# Reading a nanobody interface, mutation by mutation

The target is a bacterial polymerase beta nucleotidyltransferase domain-containing protein.

Target sequence: MAIKDTIEMVKDKIVHAVSPDKIILFGSQATGMATEESDIDMLVIWNSALNAHQRNMFLSRLFPGRDFSLDIFAFTNEESDKLKNVPGTILYEAFHNGIVIYG

Starting nanobody, numbered sequentially along its chain: QVQLQESGGGLVQPGGSLRLSCAASGFTVIILTERWYRQAPGEEREFVAFINGDGSDINYADSVKGRFTISRDNGKNTLYLQMNSLKPEDTAVYFCVAVDSLGYRSWGQGTQVTVSS

Modelled complex:
Amino acid sequence: MAIKDTIEMVKDKIVHAVSPDKIILFGSQATGMATEESDIDMLVIWNSALNAHQRNMFLSRLFPGRDFSLDIFAFTNEESDKLKNVPGTILYEAFHNGIVIYG
Amino acid sequence: QVQLQESGGGLVQPGGSLRLSCAASGFTVIILTERWYRQAPGEEREFVAFINGDGSDINYADSVKGRFTISRDNGKNTLYLQMNSLKPEDTAVYFCVAVDSLGYRSWGQGTQVTVSS
Repeated sequence: MAIKDTIEMVKDKIVHAVSPDKIILFGSQATGMATEESDIDMLVIWNSALNAHQRNMFLSRLFPGRDFSLDIFAFTNEESDKLKNVPGTILYEAFHNGIVIYG
Repeated sequence: QVQLQESGGGLVQPGGSLRLSCAASGFTVIILTERWYRQAPGEEREFVAFINGDGSDINYADSVKGRFTISRDNGKNTLYLQMNSLKPEDTAVYFCVAVDSLGYRSWGQGTQVTVSS
């Protein structure tokens, strides 16, 4: 499966599962530096009563037995607003260098 | 932000085994995900193995599936990679990576694994 089709499938499954406000693709897939061996990095903006650990566990369990490298991180809007301008965080990277692919 | 330190690398013959460790330290921070990557000279970094915070989701690259086992000891805050049936193609610097609940991604410095006769 081509990497672009994999990204689309991952996005669609997340959208169906949690109806997030936004999904941002970041890392090498967003900058055009990606190879077929590269990670898929996604930030999911999802307002949930679950804590950060629980949100990440829920989303990672959607893709069992996968043969590709996938990083999904789920933060609320409130958490994102606090962190998106903090250098060194994945939220900074996603919001400044990422591509919004949903929302 | 977590600090990560790998250990356990070395020289081993084909068919041998090694166990890599990645010790996490820092203030009270929940680790969301952890990974092993490897990089051979002149090559791009390659995904090896993934584990989430409670160990309920584990994933491997096809090239290591069945030979490598990722695990985590939460009591010691340590990530492991058990590498069995090692091949010359497994020769690389192995890195651990973690993302914590504050959103920081941290890399270790790497540990060399060399598989040679």

Every structure and binding effect here is predicted by computation, and none is measured in a laboratory.

## Across the CDR loops

Round 1. What is your verdict on the binder mutations L32V, D57I and Y104V together: a help, a hindrance, or neither?

Prediction: A large hindrance. In the starting binder, L32 rests against target A52, H53 and N56, and Y104 against target G88 and T89. Binder D57 hydrogen-bonds to target S60 and forms a salt bridge with R66, neither of which an isoleucine side chain can do. The variant cannot be placed reliably on the target, and no single mutation can be blamed.

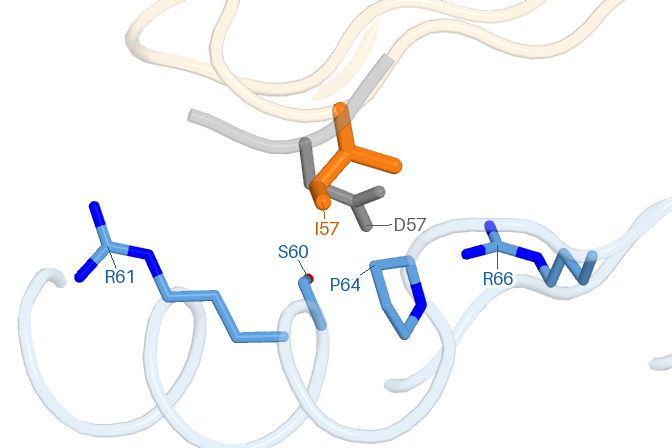
D57I is shown near target S60, R61 and R66, with the old side chain gray, the new one orange and target residues blue. Each close-up shows one of several predicted models, with close polar atoms joined by dashes; some don't hold up in repeat predictions, and the text doesn't count them.

Round 2. With G103Y in CDR3, is binding increased, decreased, or unchanged?

Prediction: About unchanged, so glycine stays. Tyrosine keeps the backbone hydrogen bond to target I90 and reaches a hydrophobic patch of F75, L83, I90 and L91. Meanwhile, binder I30 and L32 lose touch with target H53, so gains and losses may cancel.

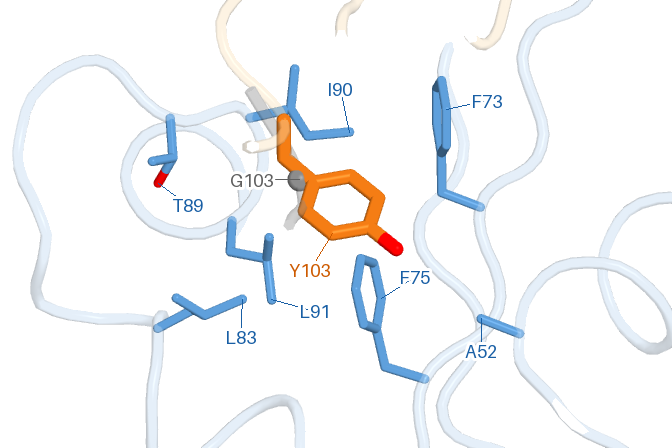
G103Y is shown with target F75, L83, I90 and L91.

Round 3. Are L32T, R35W and Y104T together likely to harm binding?

Prediction: Yes, severely, and no dependable bound structure emerges. Tryptophan cannot reproduce the salt bridge from binder R35 to target D71, and the threonines offer less nonpolar surface than the residues they replace. Any of these could contribute.

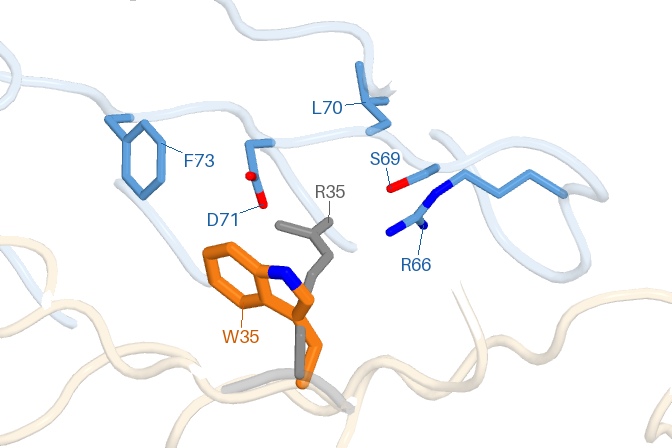
R35W, laid onto the earlier design's pose, is shown with target R66, L70 and D71.

Round 4. What is the binding outcome of G103T?

Prediction: A reduction. Binder G103 bonds to target I90 through its backbone, an arrangement that a beta-branched residue might strain. That remains a guess, because the variant's position on the target is uncertain.

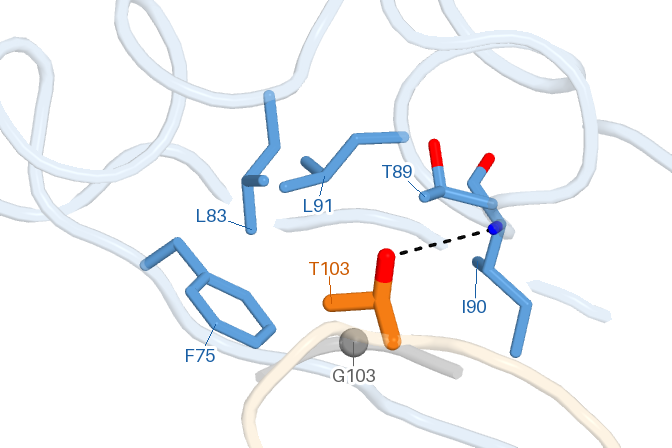
G103T is shown with target F75, L83 and I90.

Round 5. Would R35I, F50Y and G103T together leave binding unaffected?

Prediction: No, binding would drop sharply. Isoleucine removes the charge that pairs with target D71, tyrosine adds a hydroxyl to a CDR2 ring that only grazes the target, and G103T is already unfavorable alone. With no trustworthy model of the complex, their shares are unclear.

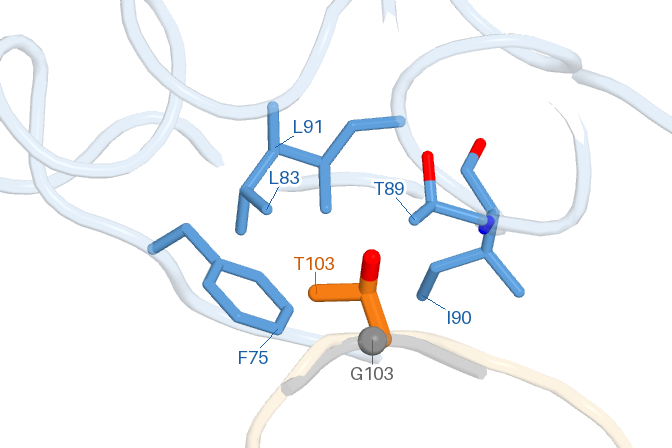
G103T, laid onto the earlier design's pose, is shown with target F75, L83 and I90.

## The acidic cluster and the CDR3 contacts

Round 6. Is R35K in CDR1 a downgrade from the best design so far, still the starting nanobody?

Prediction: No, an upgrade, and it is carried forward. Arginine pairs with target D71 and bonds to the L70 backbone, but sits near the target's positively charged R66. Lysine forms salt bridges with target D39, D41 and D71. Its compact charged tip seems to suit this acidic cluster.

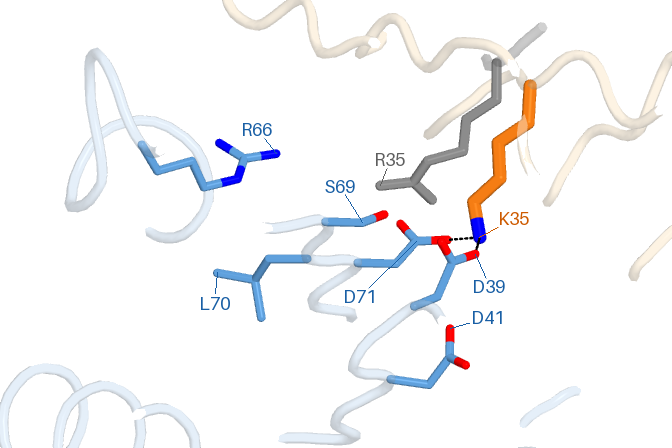
R35K is shown with target D39, D41, R66 and D71.

Round 7. Does G103M help, hinder, or do neither?

Prediction: It hinders greatly. Methionine keeps the backbone bond to target I90 and lies against F75, L83, T89, I90 and L91, while the binder's CDR1 loses contact with target H53 and N56. Tyrosine makes a similar trade without penalty, so the contacts do not explain so large a drop.

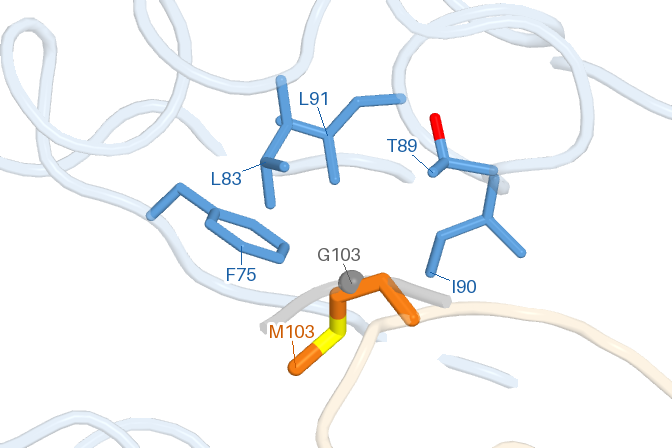
G103M is shown with target F75, L83, I90 and L91.

Round 8. How would you classify binding after L32R, K35R and Y104T: increased, decreased, or unchanged?

Prediction: Greatly decreased, with no reliable placement on the target. The set puts a charge in place of a contacting leucine, undoes the favorable lysine, and removes the ring that now meets target V86, G88 and T89. Each is a plausible cost.

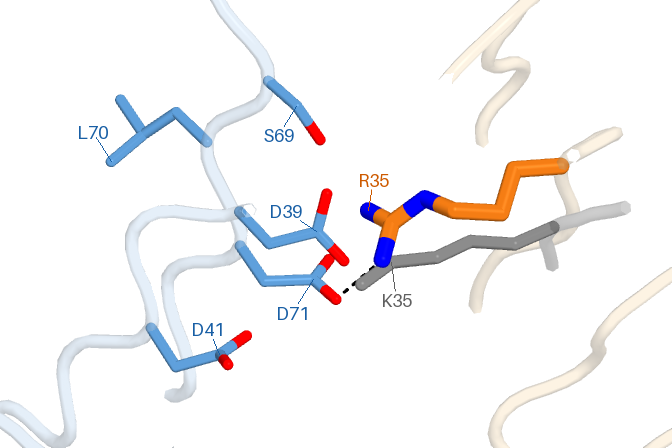
K35R is shown with target D39, D41 and D71.

Round 9. Is Y104L likely to be harmful?

Prediction: No, likely neutral, and tyrosine stays. Leucine gives up target V86 but still covers G88 and T89, suggesting that this target loop does not require an aromatic partner.

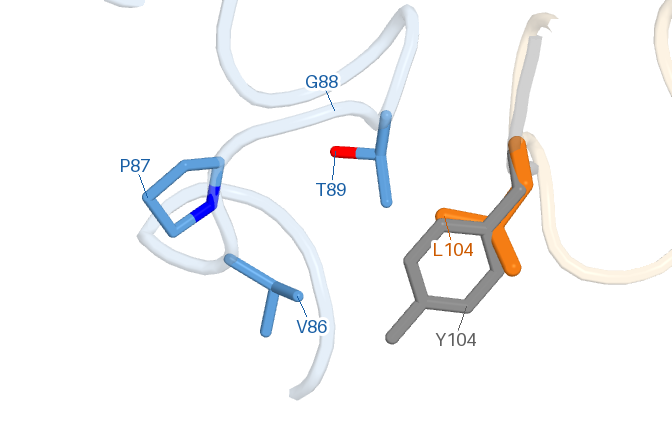
Y104L is shown with target V86, G88 and T89.

Round 10. What does R105K in CDR3 do to binding?

Prediction: It brings an improvement, and joins R35K in the best design so far. Both residues make a backbone bond to target G88, touch I90 and pair with E93. Elsewhere, binder T33 gains a hydrogen bond to target D71 and binder N59 gains one to the target's S69 backbone, while binder Y104 leaves target G88. The benefit may therefore come from a small resettling of the interface.

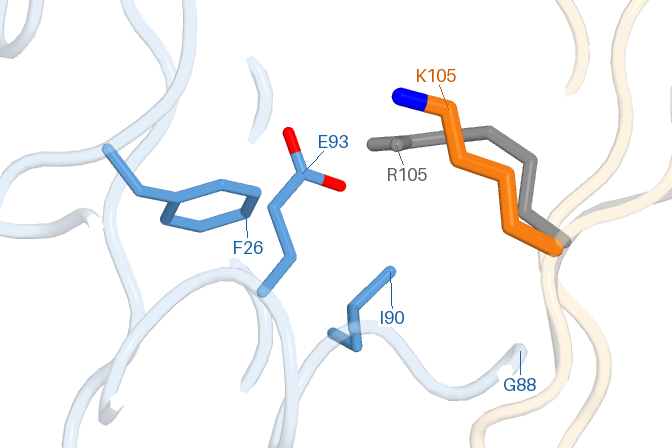
R105K is shown with target G88, I90 and E93.

Round 11. Is it true that Y104F leaves binding unaffected?

Prediction: Yes, essentially, and it is not kept. Phenylalanine meets target V86 and T89 just as tyrosine does, so the hydroxyl appears dispensable.

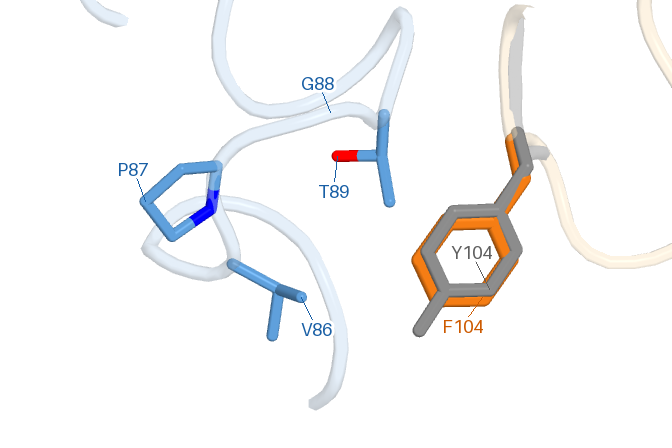
Y104F is shown with target V86 and T89.

## CDR2 and its neighboring loops

Round 12. Should N59S count as a downgrade from the best design so far?

Prediction: No, a lateral move, so asparagine stays. Binder N59 bonds to the target backbone at R66, F68 and S69, whereas the shorter serine bonds only to S69. The wider network apparently adds little.

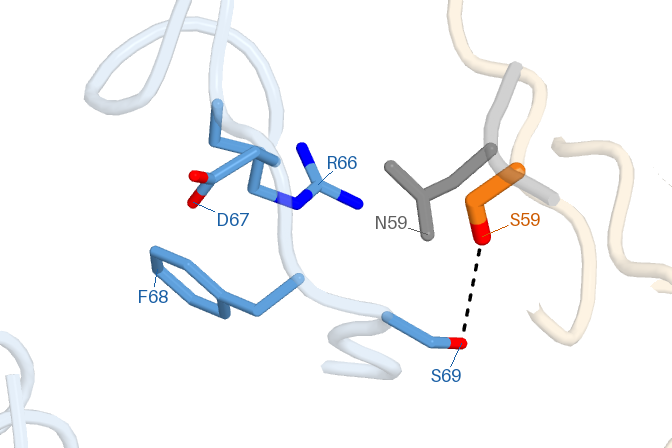
N59S is shown with target R66, F68 and S69.

Round 13. Your verdict on D54W: a help, a hindrance, or neither?

Prediction: A hindrance. Aspartate touches target M57 and forms a salt bridge with R61. Tryptophan spreads over target H53, N56 and M57, but that extra surface probably fails to repay the lost charge pair.

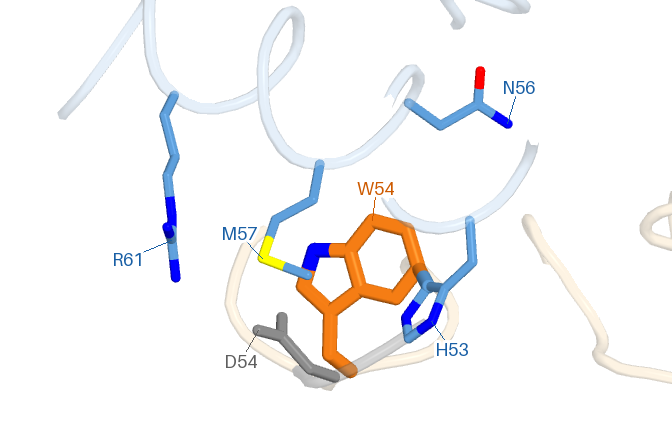
D54W is shown with target H53, N56, M57 and R61.

Round 14. With T33R, K35R and G103Y together, does binding increase, decrease, or hold steady?

Prediction: It decreases. Binder R33 trades threonine's hydrogen bond to target D71 for a salt bridge, binder R35 still reaches the acidic cluster, and binder Y103 covers the hydrophobic patch. CDR1 loses target H53 and N56. Two arginines may crowd around target D71, and reversing the favorable R35K is suspect, but the cause is not isolated.

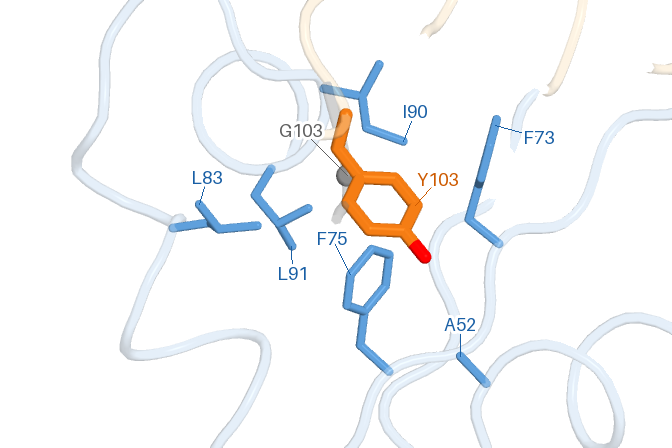
G103Y is shown with target F73, F75, L83 and I90.

Round 15. Should we expect N52Y to harm binding?

Prediction: Yes, badly. Asparagine touches target M57 and hydrogen-bonds to S60, while tyrosine bonds to the target backbone at H53, N56 and M57. However, binder I30, L32 and T33 each lose an interaction, so the bulky ring may displace CDR1.

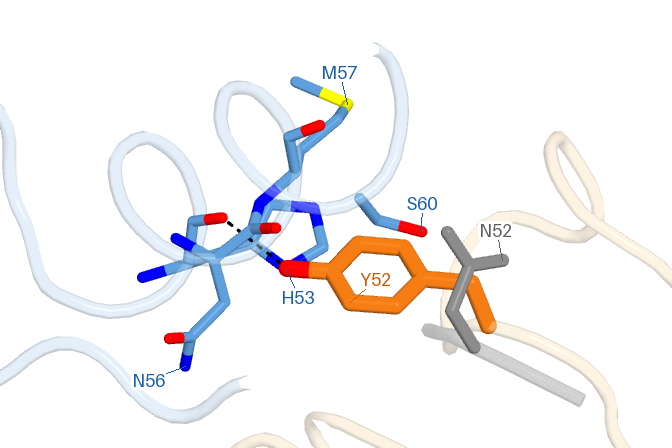
N52Y is shown with target H53, N56, M57 and S60.

Round 16. What outcome follows from F50T?

Prediction: A reduction in binding. Phenylalanine sits against target D71, which threonine scarcely reaches. Binder T33 also loses its hold on that aspartate, and binder N52 its bond to target S60, so the ring may support its neighbors.

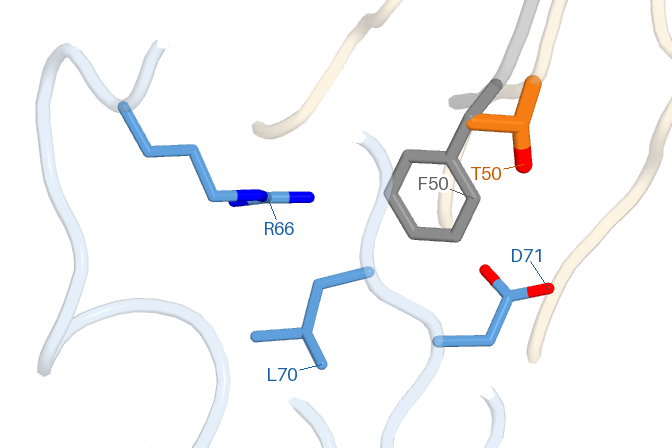
F50T is shown with target R66, L70 and D71.

Round 17. Would N59S, L102D and G103Y together leave binding as it is?

Prediction: No, binding would rise, and all three are carried forward. Binder S59 keeps a hydrogen bond to target S69, and D102, like the leucine before it, only brushes the target. Binder Y103 retains the backbone bond and adds side-chain contact with target F73, F75, L83 and I90.

CDR1 leaves target H53 and N56 as binder L32 meets target F73, and the binder's framework residues E44 and S63 reach target M33 and E37, respectively. N59S and G103Y are each neutral alone in earlier rounds and L102D is untested alone, so the gain could come from the aspartate or from the combination.

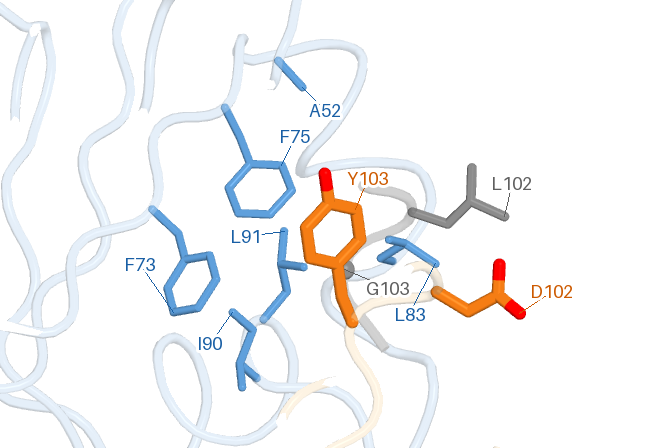
G103Y and L102D are shown with target F73, F75, L83 and I90.

Round 18. Is Y104Q a step down from the best design so far?

Prediction: Yes, a downgrade. Tyrosine covers target V86, G88 and T89, but glutamine touches only G88. Binder K105 also loses target I90, and binder E44 loses target M33. A flexible polar side chain seems a poor cover for this loop.

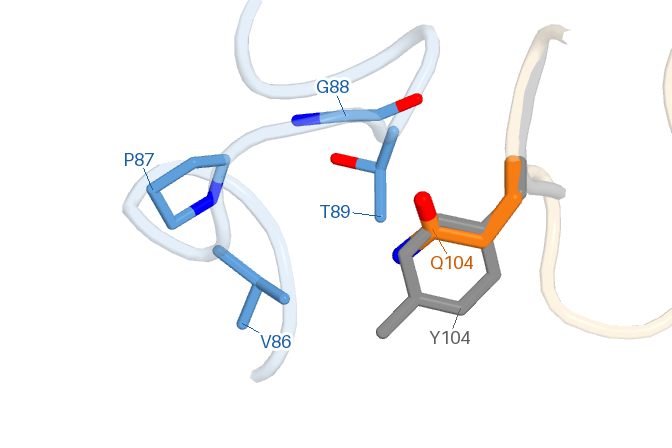
Y104Q is shown with target V86, G88 and T89.

## The whole interface

The best design overall comes from round 17 and carries R35K, N59S, L102D, G103Y and R105K. It is predicted to bind far better than the starting nanobody, with a confidently modelled interface.

Final sequence: QVQLQESGGGLVQPGGSLRLSCAASGFTVIILTEKWYRQAPGEEREFVAFINGDGSDISYADSVKGRFTISRDNGKNTLYLQMNSLKPEDTAVYFCVAVDSDYYKSWGQGTQVTVSS

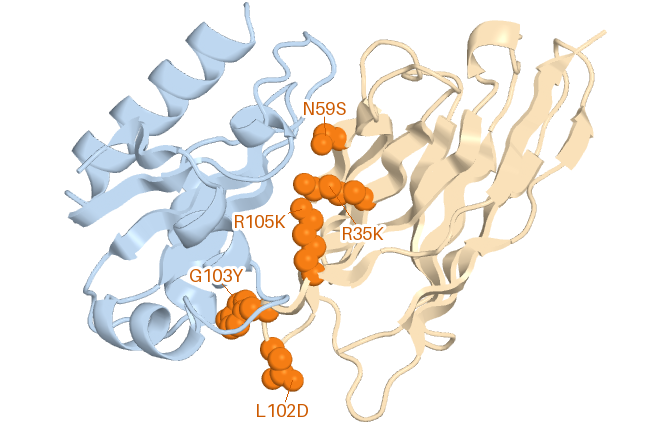
The final complex is shown with the target pale blue, the binder pale orange and the side chains that differ from the start as orange spheres.

What does this target want from a binder? The predictions favor lysine over arginine at binder position 35, facing target D39, D41 and D71, and at 105, facing target E93. They also favor keeping binder F50, which joins T33 against target D71.

In CDR3, the favored design bonds backbone to backbone with target G88 and I90. Binder position 104 does best with a large, mostly nonpolar side chain: tyrosine, phenylalanine and leucine fare alike, and glutamine worse. At 103, glycine or tyrosine is acceptable beside the hydrophobic patch, with tyrosine part of a gain only alongside binder S59 and D102.

The predictions argue against threonine or methionine at binder position 103, and against bulky aromatics in place of the binder's small polar N52 and D54, even where the larger residue touches more of the target.